Engineer: The target is a DUF6972 domain-containing protein from Cyanophyceae: MSGIDRELTLETRTSLIDKHLPGTQKAESELESEGIVHLFNDRETMERVVTEIKLRGERTGSDDLEDNYERYGLYFSEPIGYILKADGTRIPLQYGEIKIKKTTGKYHVIPRTRPRTSY

The starting design is a 64-residue minibinder: MTEEEEIERSFRRLRRALPNNDEFYDTVDSFYEDYAWDGSHRRTRRELRRLIRRARRIMEEEQQ

Predicted structure:
């Protein structure tokens, strides 16, 4: 089964969203403090990624984990974002993941290298 | 030091343990996001132990 067949409410904490958008104060602060940050190409791409995951994303994560999130993700055929390092290095990212907090039902979306797996 | 301070320090060490392994960094960063806003201290400490073991395995594999 693919896609998410229920209405989702966006996470109200804007810092979790802004951290992954280029040009925001949160993303710039993260790069400065940590030397690395995961970014979508832009807000339009982030919104398209959410739409595509809602339509055809696959549930992941799950089986034996005490995970606070229900996760759905999708590989895209072209990069949707990148890892940015302080030295200017960019590593393309092609996996998008919606995280739905189990206790509240609120979600946010992140760009990743691959689905979360067991350790 | 508090549990929160111990957890934060552990995440910082893990983020820097394999500076050239972007997949590991992605994994650690994902767990940190899960912790920072919603995670229980007990669950997070368990996850950190697993991440530390994974980092050690990766280091050993890269030394071969």
């Amino acid at each position: 089964m693919s896609g998410i067949d229920r209405e989702l409410t966006l996470e109200t904490r804007t810092s979790l969203i802004d951290k992954h958008l280029p040009g925001t104060q949160k993303a710039e602060s993260e790069l400065e403090s940590e030397g690395i940050v995961h970014l979508f190409n832009d807000r339009e791409t982030m919104e398209r990624v959410v739409t595509e995951i809602k339509l055809r994303g696959e549930r992941t994560g799950s089986d034996d984990l005490e995970d606070n999130y229900e996760r759905y993700g999708l590989y895209f055929s072209e990069p949707i974002g990148y890892i940015l390092k302080a030295d200017g290095t960019r590593i393309p990212l092609q996996y998008g993941e919606i995280k739905i907090k189990k206790t509240t039902g609120k979600y946010h979306v992140i760009p990743r290298t691959r689905p979360r797996t067991s350790y | 030091m508090t549990e929160e301070e111990e957890i934060e320090r552990s995440f910082r060490r893990l983020r820097r343990a394999l500076p050239n392994n972007d997949e590991f960094y992605d994994t650690v960063d994902s767990f940190y996001e899960d912790y920072a806003w919603d995670g229980s201290h007990r669950r997070t400490r368990r996850e950190l132990r697993r991440l530390i073991r994974r980092a050690r395995r990766i280091m050993e594999e890269e030394q071969q």

How does it sit?

Analyst: All structures and binding effects here are predictions, and experiments might disagree. The binder's second helix lays acidic side chains along a basic surface. Its Asp26 pairs with target Arg112, Glu33 with target Lys19 and Lys99, and Asp34 with target Arg71, Lys99 and Arg116. The first and third helices add flanking contacts.

Engineer: What does swapping binder Ala36 to Leu do to the interaction?

Analyst: Nothing notable; the predicted interaction holds. Ala36, on the second helix, has no steady partner, and leucine only grazes target Arg13. The starting design remains the running best.

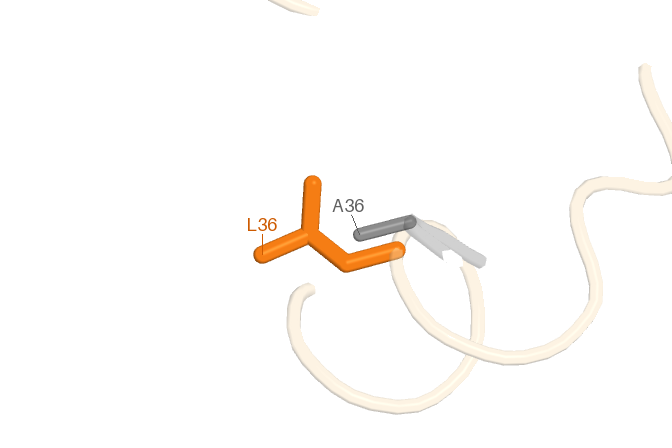
Ala36 to Leu, with the old side chain gray and the new orange; target residues, blue in close-ups, are too distant to appear here. Only one of the repeated predictions is pictured each time, with dashes for its possible hydrogen bonds; only those that persist from model to model count as bonds in the text.

Engineer: How would binding shift if the binder took on Arg15 to Met and Arg16 to Pro?

Analyst: It would likely weaken. On the first helix, Arg15 pairs with target Glu34 and Arg16 brushes target Ser33. This candidate cannot be placed reliably. Losing the salt bridge or distorting the helix with proline could be responsible.

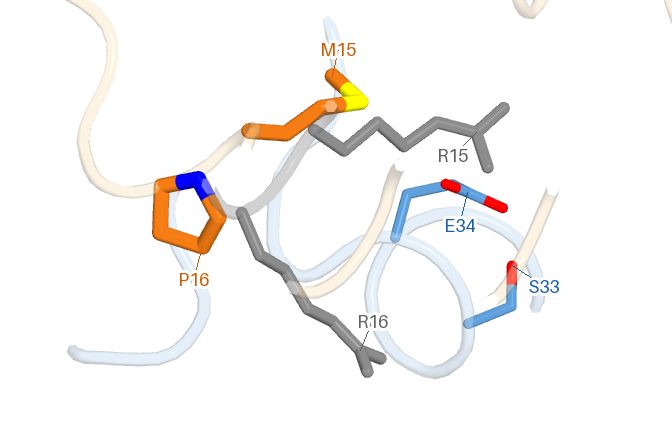
Arg15 to Met and Arg16 to Pro, with target Ser33 and Glu34.

Engineer: Does the Tyr25 to Glu candidate bind more tightly than the running best?

Analyst: No, predicted binding is essentially unchanged. Tyr25, on the second helix, rests against target Ile36 and His38. With glutamate the pose shifts, and it pairs with target Arg71, Lys99 and Arg116, perhaps trading packing for charge attraction. Tyrosine stays.

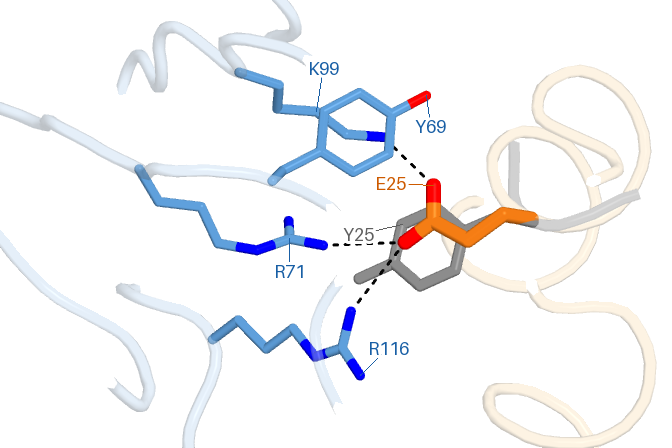
Tyr25 to Glu, the old binder laid onto the new pose, with target Arg71, Lys99 and Arg116.

Engineer: Do Asp22 to Pro and Phe31 to His compromise recognition of the target?

Analyst: No, predicted recognition improves greatly, making this the running best. At the start of the second helix, Pro22 exchanges a salt bridge to target Lys85 for packing against target Ile91. Phe31 only skimmed target Arg116 and Tyr119, whereas histidine's polar ring lies against both and hydrogen bonds to them. The pose also shifts, and neither swap can take sole credit.

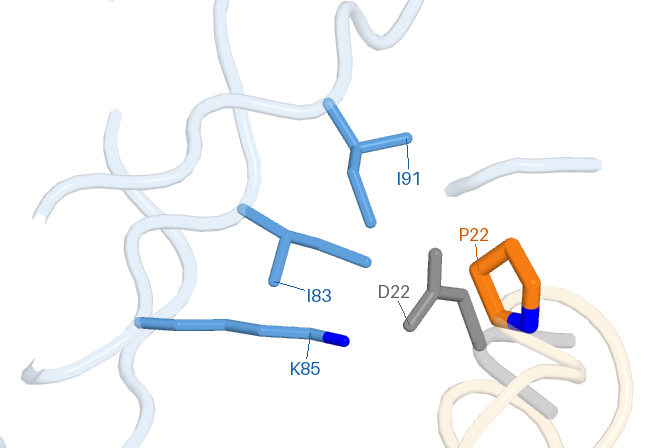
Asp22 to Pro, with target Ile83, Lys85 and Ile91.

Engineer: Is binding impaired by Asp29 to Pro with Asp34 to Asn?

Analyst: Yes, it is predicted to be severely impaired, and no dependable pose emerges. Asp29 paired with target Arg112, and Asp34 with the target's Arg71, Lys99 and Arg116 cluster. Both charges vanish while proline enters the middle of the main binding helix, so several causes are plausible.

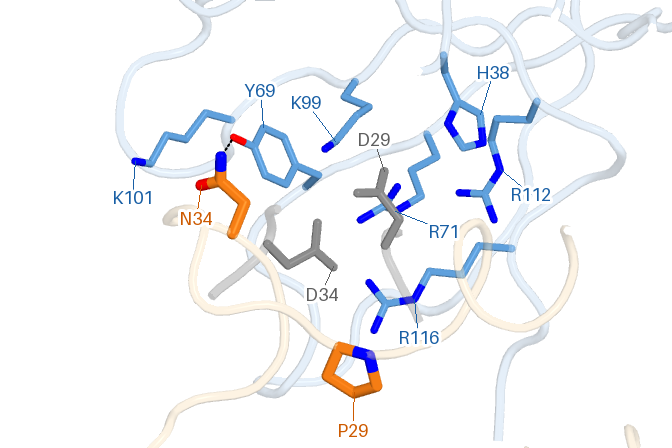
Asp29 to Pro and Asp34 to Asn, with target His38, Arg71, Lys99, Arg112 and Arg116.

Engineer: What does Asp34 to Leu alone do to the interaction?

Analyst: It loosens the modelled interaction greatly. Leucine cannot replace aspartate's salt bridges, and the binder adopts a different pose, with Leu34 against target Ile36. That suggests the carboxylate anchors the helix to the basic cluster.

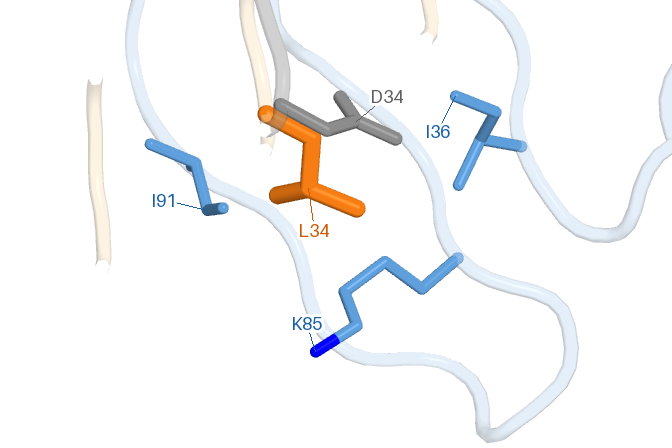
Asp34 to Leu, the old binder laid onto the new pose, with target Ile36, Lys85 and Ile91.

Engineer: How would binding shift with Tyr32 to Arg?

Analyst: It would probably strengthen. Tyr32, on the second helix, had no lasting contact. Arginine forms a salt bridge with target Glu30 and leans on target Glu34, which binder Arg15 also engages more fully. This acidic patch seems to outweigh repulsion from nearby target Lys19. Arg32 joins the running best.

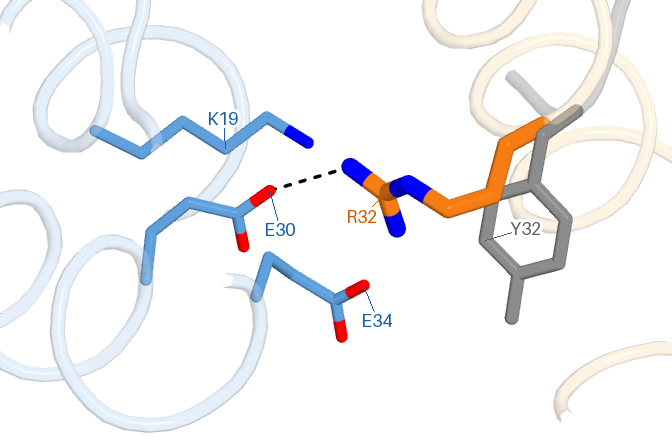
Tyr32 to Arg, with target Lys19, Glu30 and Glu34.

Engineer: Does the candidate with Glu23 to Asp and Asp38 to Thr bind more tightly than that?

Analyst: No; predicted binding is weaker. Early in the second helix, the shorter Asp23 hydrogen bonds to target Thr113 but loses the salt bridge to target Arg114. In the loop after that helix, Thr38 rests on target Tyr69, giving up aspartate's hydrogen bonds to target Asn68 and Tyr69. Either loss could matter.

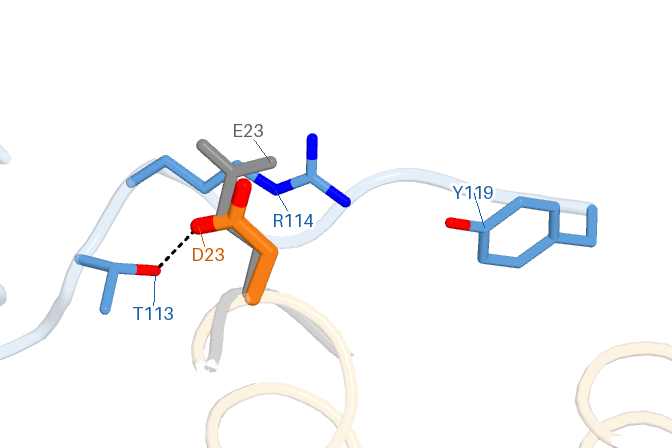
Glu23 to Asp, with target Thr113, Arg114 and Tyr119.

Engineer: Do Arg32 to Met and Glu47 to Lys compromise recognition?

Analyst: Yes, computed recognition is badly compromised. Met32 loses arginine's hold on the target's acidic patch. On the third helix, Glu47 touched target Leu65, whereas lysine brings positive charge near target Arg116. Both changes plausibly worsen the charge match.

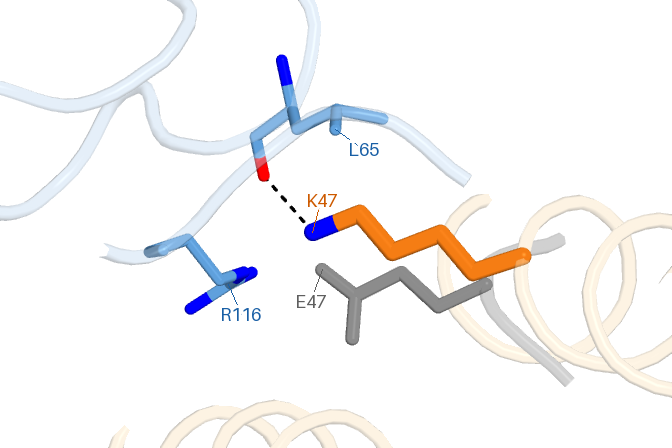
Glu47 to Lys, with target Leu65 and Arg116.

Engineer: Is binding impaired by Glu23 to Asp with Glu33 to Asp?

Analyst: No, it is predicted to be preserved, and the running best stands. Asp23 keeps the salt bridge to target Arg114 this time. Binder position 33 still pairs with target Lys19, trades target Arg112 for Lys99, and reaches target His108 and Ile110. This hints that Thr38 caused the earlier drop with Asp23, though Asp33 could be compensating here.

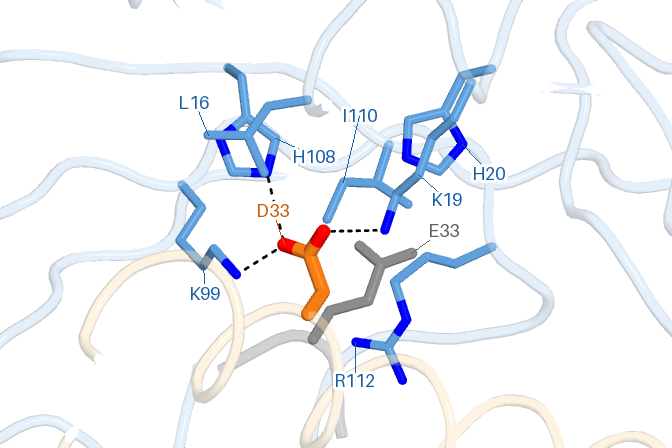
Glu33 to Asp, with target Lys19, Lys99, His108, Ile110 and Arg112.

Engineer: What does Asp29 to Glu do to the interaction?

Analyst: It is expected to loosen it. The longer side chain still lies against target His38 and near target Glu30, but pairs with target Lys19 instead of Arg112. Binder Thr27 also loses its hydrogen bond to target Arg114. Since the charge is unchanged, reach appears to matter.

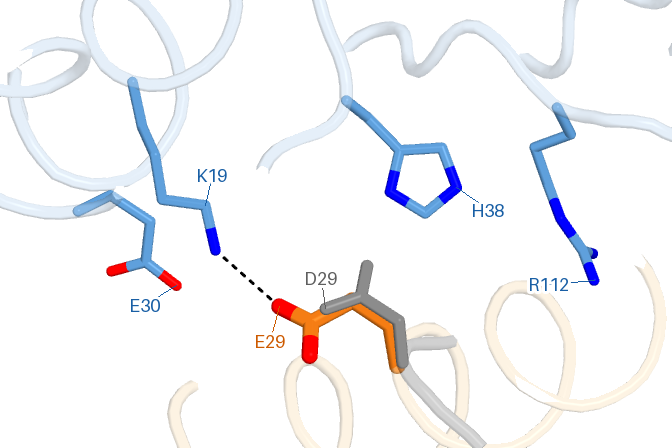
Asp29 to Glu, with target Lys19, Glu30, His38 and Arg112.

Engineer: How would binding shift with Arg32 to Tyr and Asp38 to Asn?

Analyst: It would likely weaken sharply, with no trustworthy placement. The swaps remove the charge that paired with target Glu30 and alter the loop residue bonded to target Asn68 and Tyr69. Earlier designs docked with Tyr32, so Asn38 may add to the damage.

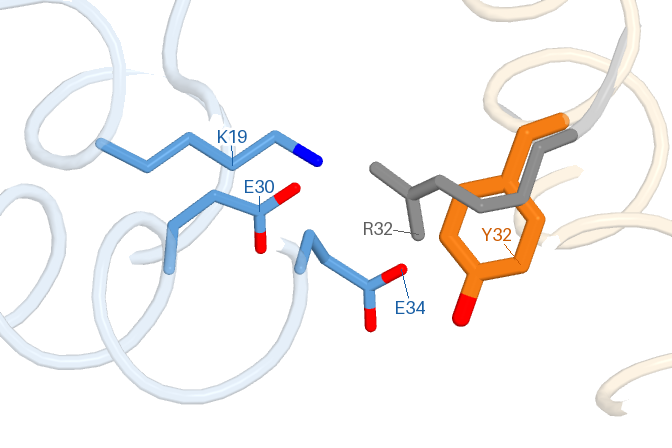
Arg32 to Tyr, laid onto the earlier design's pose, with target Lys19, Glu30 and Glu34.

Engineer: Does the candidate with Arg46 to Ala and Arg50 to Leu bind more tightly than the running best?

Analyst: No, modelled binding is about the same. Both third-helix arginines touched target Leu65. Ala46 loses contact, while Leu50 settles against target Tyr119. These arginines seem dispensable, but neither swap is kept.

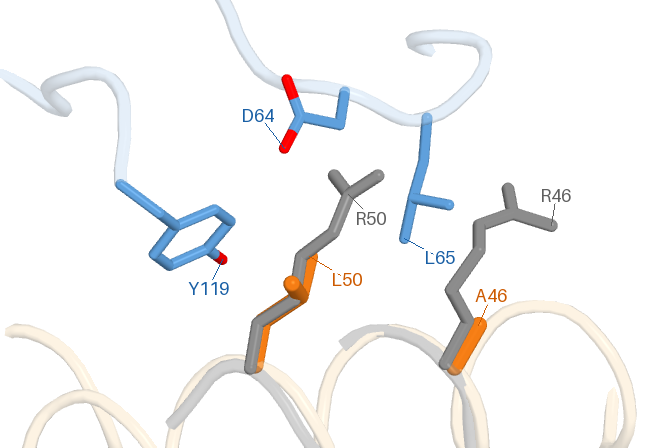
Arg46 to Ala and Arg50 to Leu, with target Asp64, Leu65 and Tyr119.

Engineer: Do Phe24 to Tyr and Arg32 to Lys compromise recognition?

Analyst: Yes, predicted recognition suffers heavily, and the pose is uncertain. Phe24, on the second helix, hardly reached target Arg114, and lysine retains the charge Arg32 offered target Glu30, so the contacts don't explain the size of the loss. The added hydroxyl might disturb the binder's own packing, or lysine might fit the acidic patch poorly.

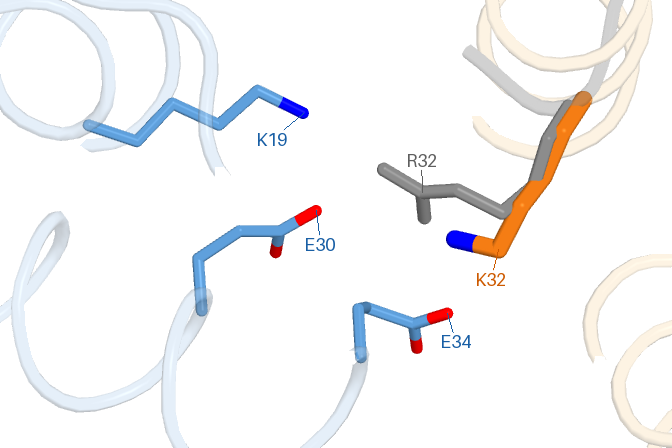
Arg32 to Lys, with target Lys19, Glu30 and Glu34.

Engineer: Is binding impaired by Asp26 to Trp with Trp37 to Glu?

Analyst: Yes, greatly, according to the prediction, which settles on no clear pose. Asp26 hydrogen bonded to target His38 and Thr113 and paired with target Arg112. Trp37, ending the second helix, nestled among target Leu16, Tyr69, Lys99, Lys101, Tyr107 and His108. Bulk at the polar site, loss of the ring from the pocket, or both could be responsible.

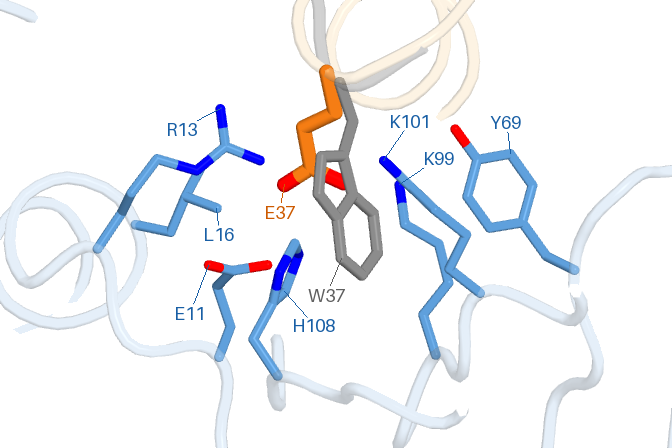
Trp37 to Glu, laid onto the earlier design's pose, with target Leu16, Tyr69, Lys99, Lys101 and His108.

Engineer: What do Glu23 to Arg and Ala36 to Leu do to the interaction?

Analyst: They tighten the predicted interaction, and both enter the running best. Their own contacts don't explain it: Arg23 stays against target Arg114 with like charge replacing a salt bridge, and Leu36 merely brushes target Arg13 and Lys19. Gains elsewhere may help, as binder Arg12 pairs with target Glu34, binder Tyr25 meets target Ile36, and binder Thr27 meets target Tyr119. Leu36 alone was neutral, but in the starting design, so credit remains unresolved.

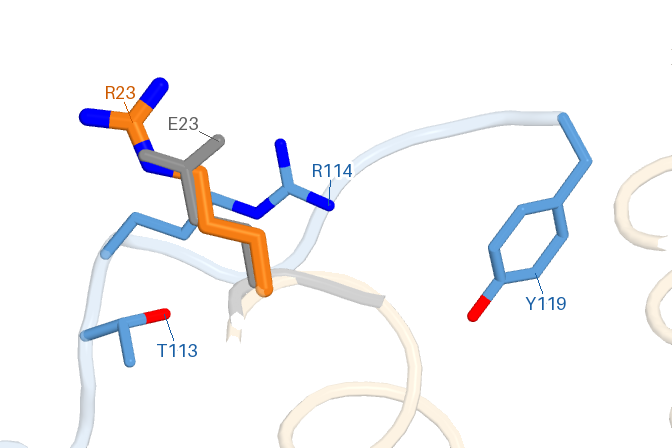
Glu23 to Arg, with target Thr113, Arg114 and Tyr119.

Engineer: How would binding shift with His31 to Gln and Trp37 to Asp?

Analyst: It would likely weaken a great deal. Gln31 only skims target Arg116, losing histidine's hydrogen bonds and packing there and at target Tyr119. Asp37 gains salt bridges to target Arg13 and Lys101 but fills much less of the pocket. The new charge pairs apparently cannot replace what the rings provided.

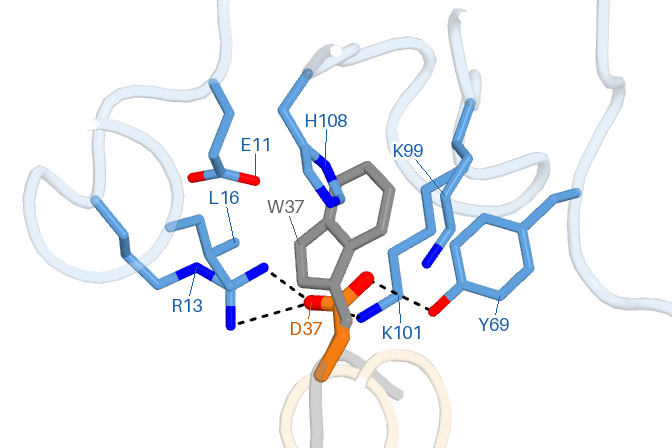
Trp37 to Asp, with target Arg13, Leu16, Tyr69 and Lys101.

Engineer: Does the Arg23 to Met candidate bind more tightly than the running best?

Analyst: No, expected binding is essentially unchanged, so Arg23 stays. Methionine also lies along target Arg114, adding a backbone hydrogen bond and removing the like charge. Positive charge therefore seems unnecessary at this position.

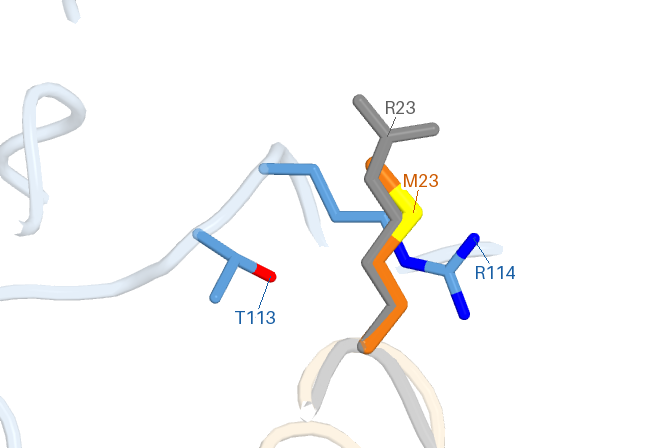
Arg23 to Met, with target Thr113 and Arg114.

Engineer: Which design ranks best overall?

Analyst: The one carrying Asp22 to Pro, Glu23 to Arg, Phe31 to His, Tyr32 to Arg and Ala36 to Leu. It has a confidently modelled interface and is predicted to bind far better than the start: MTEEEEIERSFRRLRRALPNNPRFYDTVDSHREDYLWDGSHRRTRRELRRLIRRARRIMEEEQQ

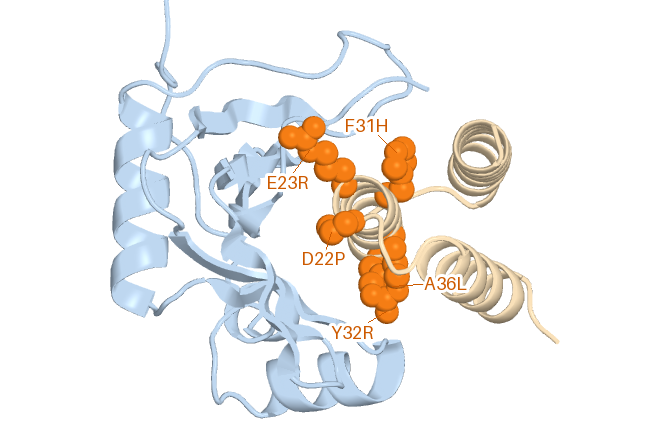
The final complex, target pale blue and binder pale orange, with side chains that differ from the start as orange spheres.

Engineer: What does this target want from a binder?

Analyst: The predictions favor a second helix with acids facing the target's basic residues. Single swaps support binder Asp34 against target Arg71, Lys99 and Arg116, and the short Asp29 against target Arg112. They also support binder Arg32 at the acidic patch of target Glu30 and Glu34.

Paired swaps suggest, less directly, keeping the binder's large Trp37 ring in the pocket around target Tyr69, its polar His31 ring against target Arg116 and Tyr119, Asp26 beside target His38 and Thr113, and Asp38 in the loop. Binder Pro22 appears to suit target Ile91. Binder positions 23, 25, 33, 36, 46 and 50 tolerate at least some change.

The predictions argue against making binder position 34 hydrophobic or lengthening Asp29. Candidates that put proline inside a helix, replace Arg32 or Trp37, or place lysine at binder position 47 also fare poorly, though each carries a second swap that may share the blame.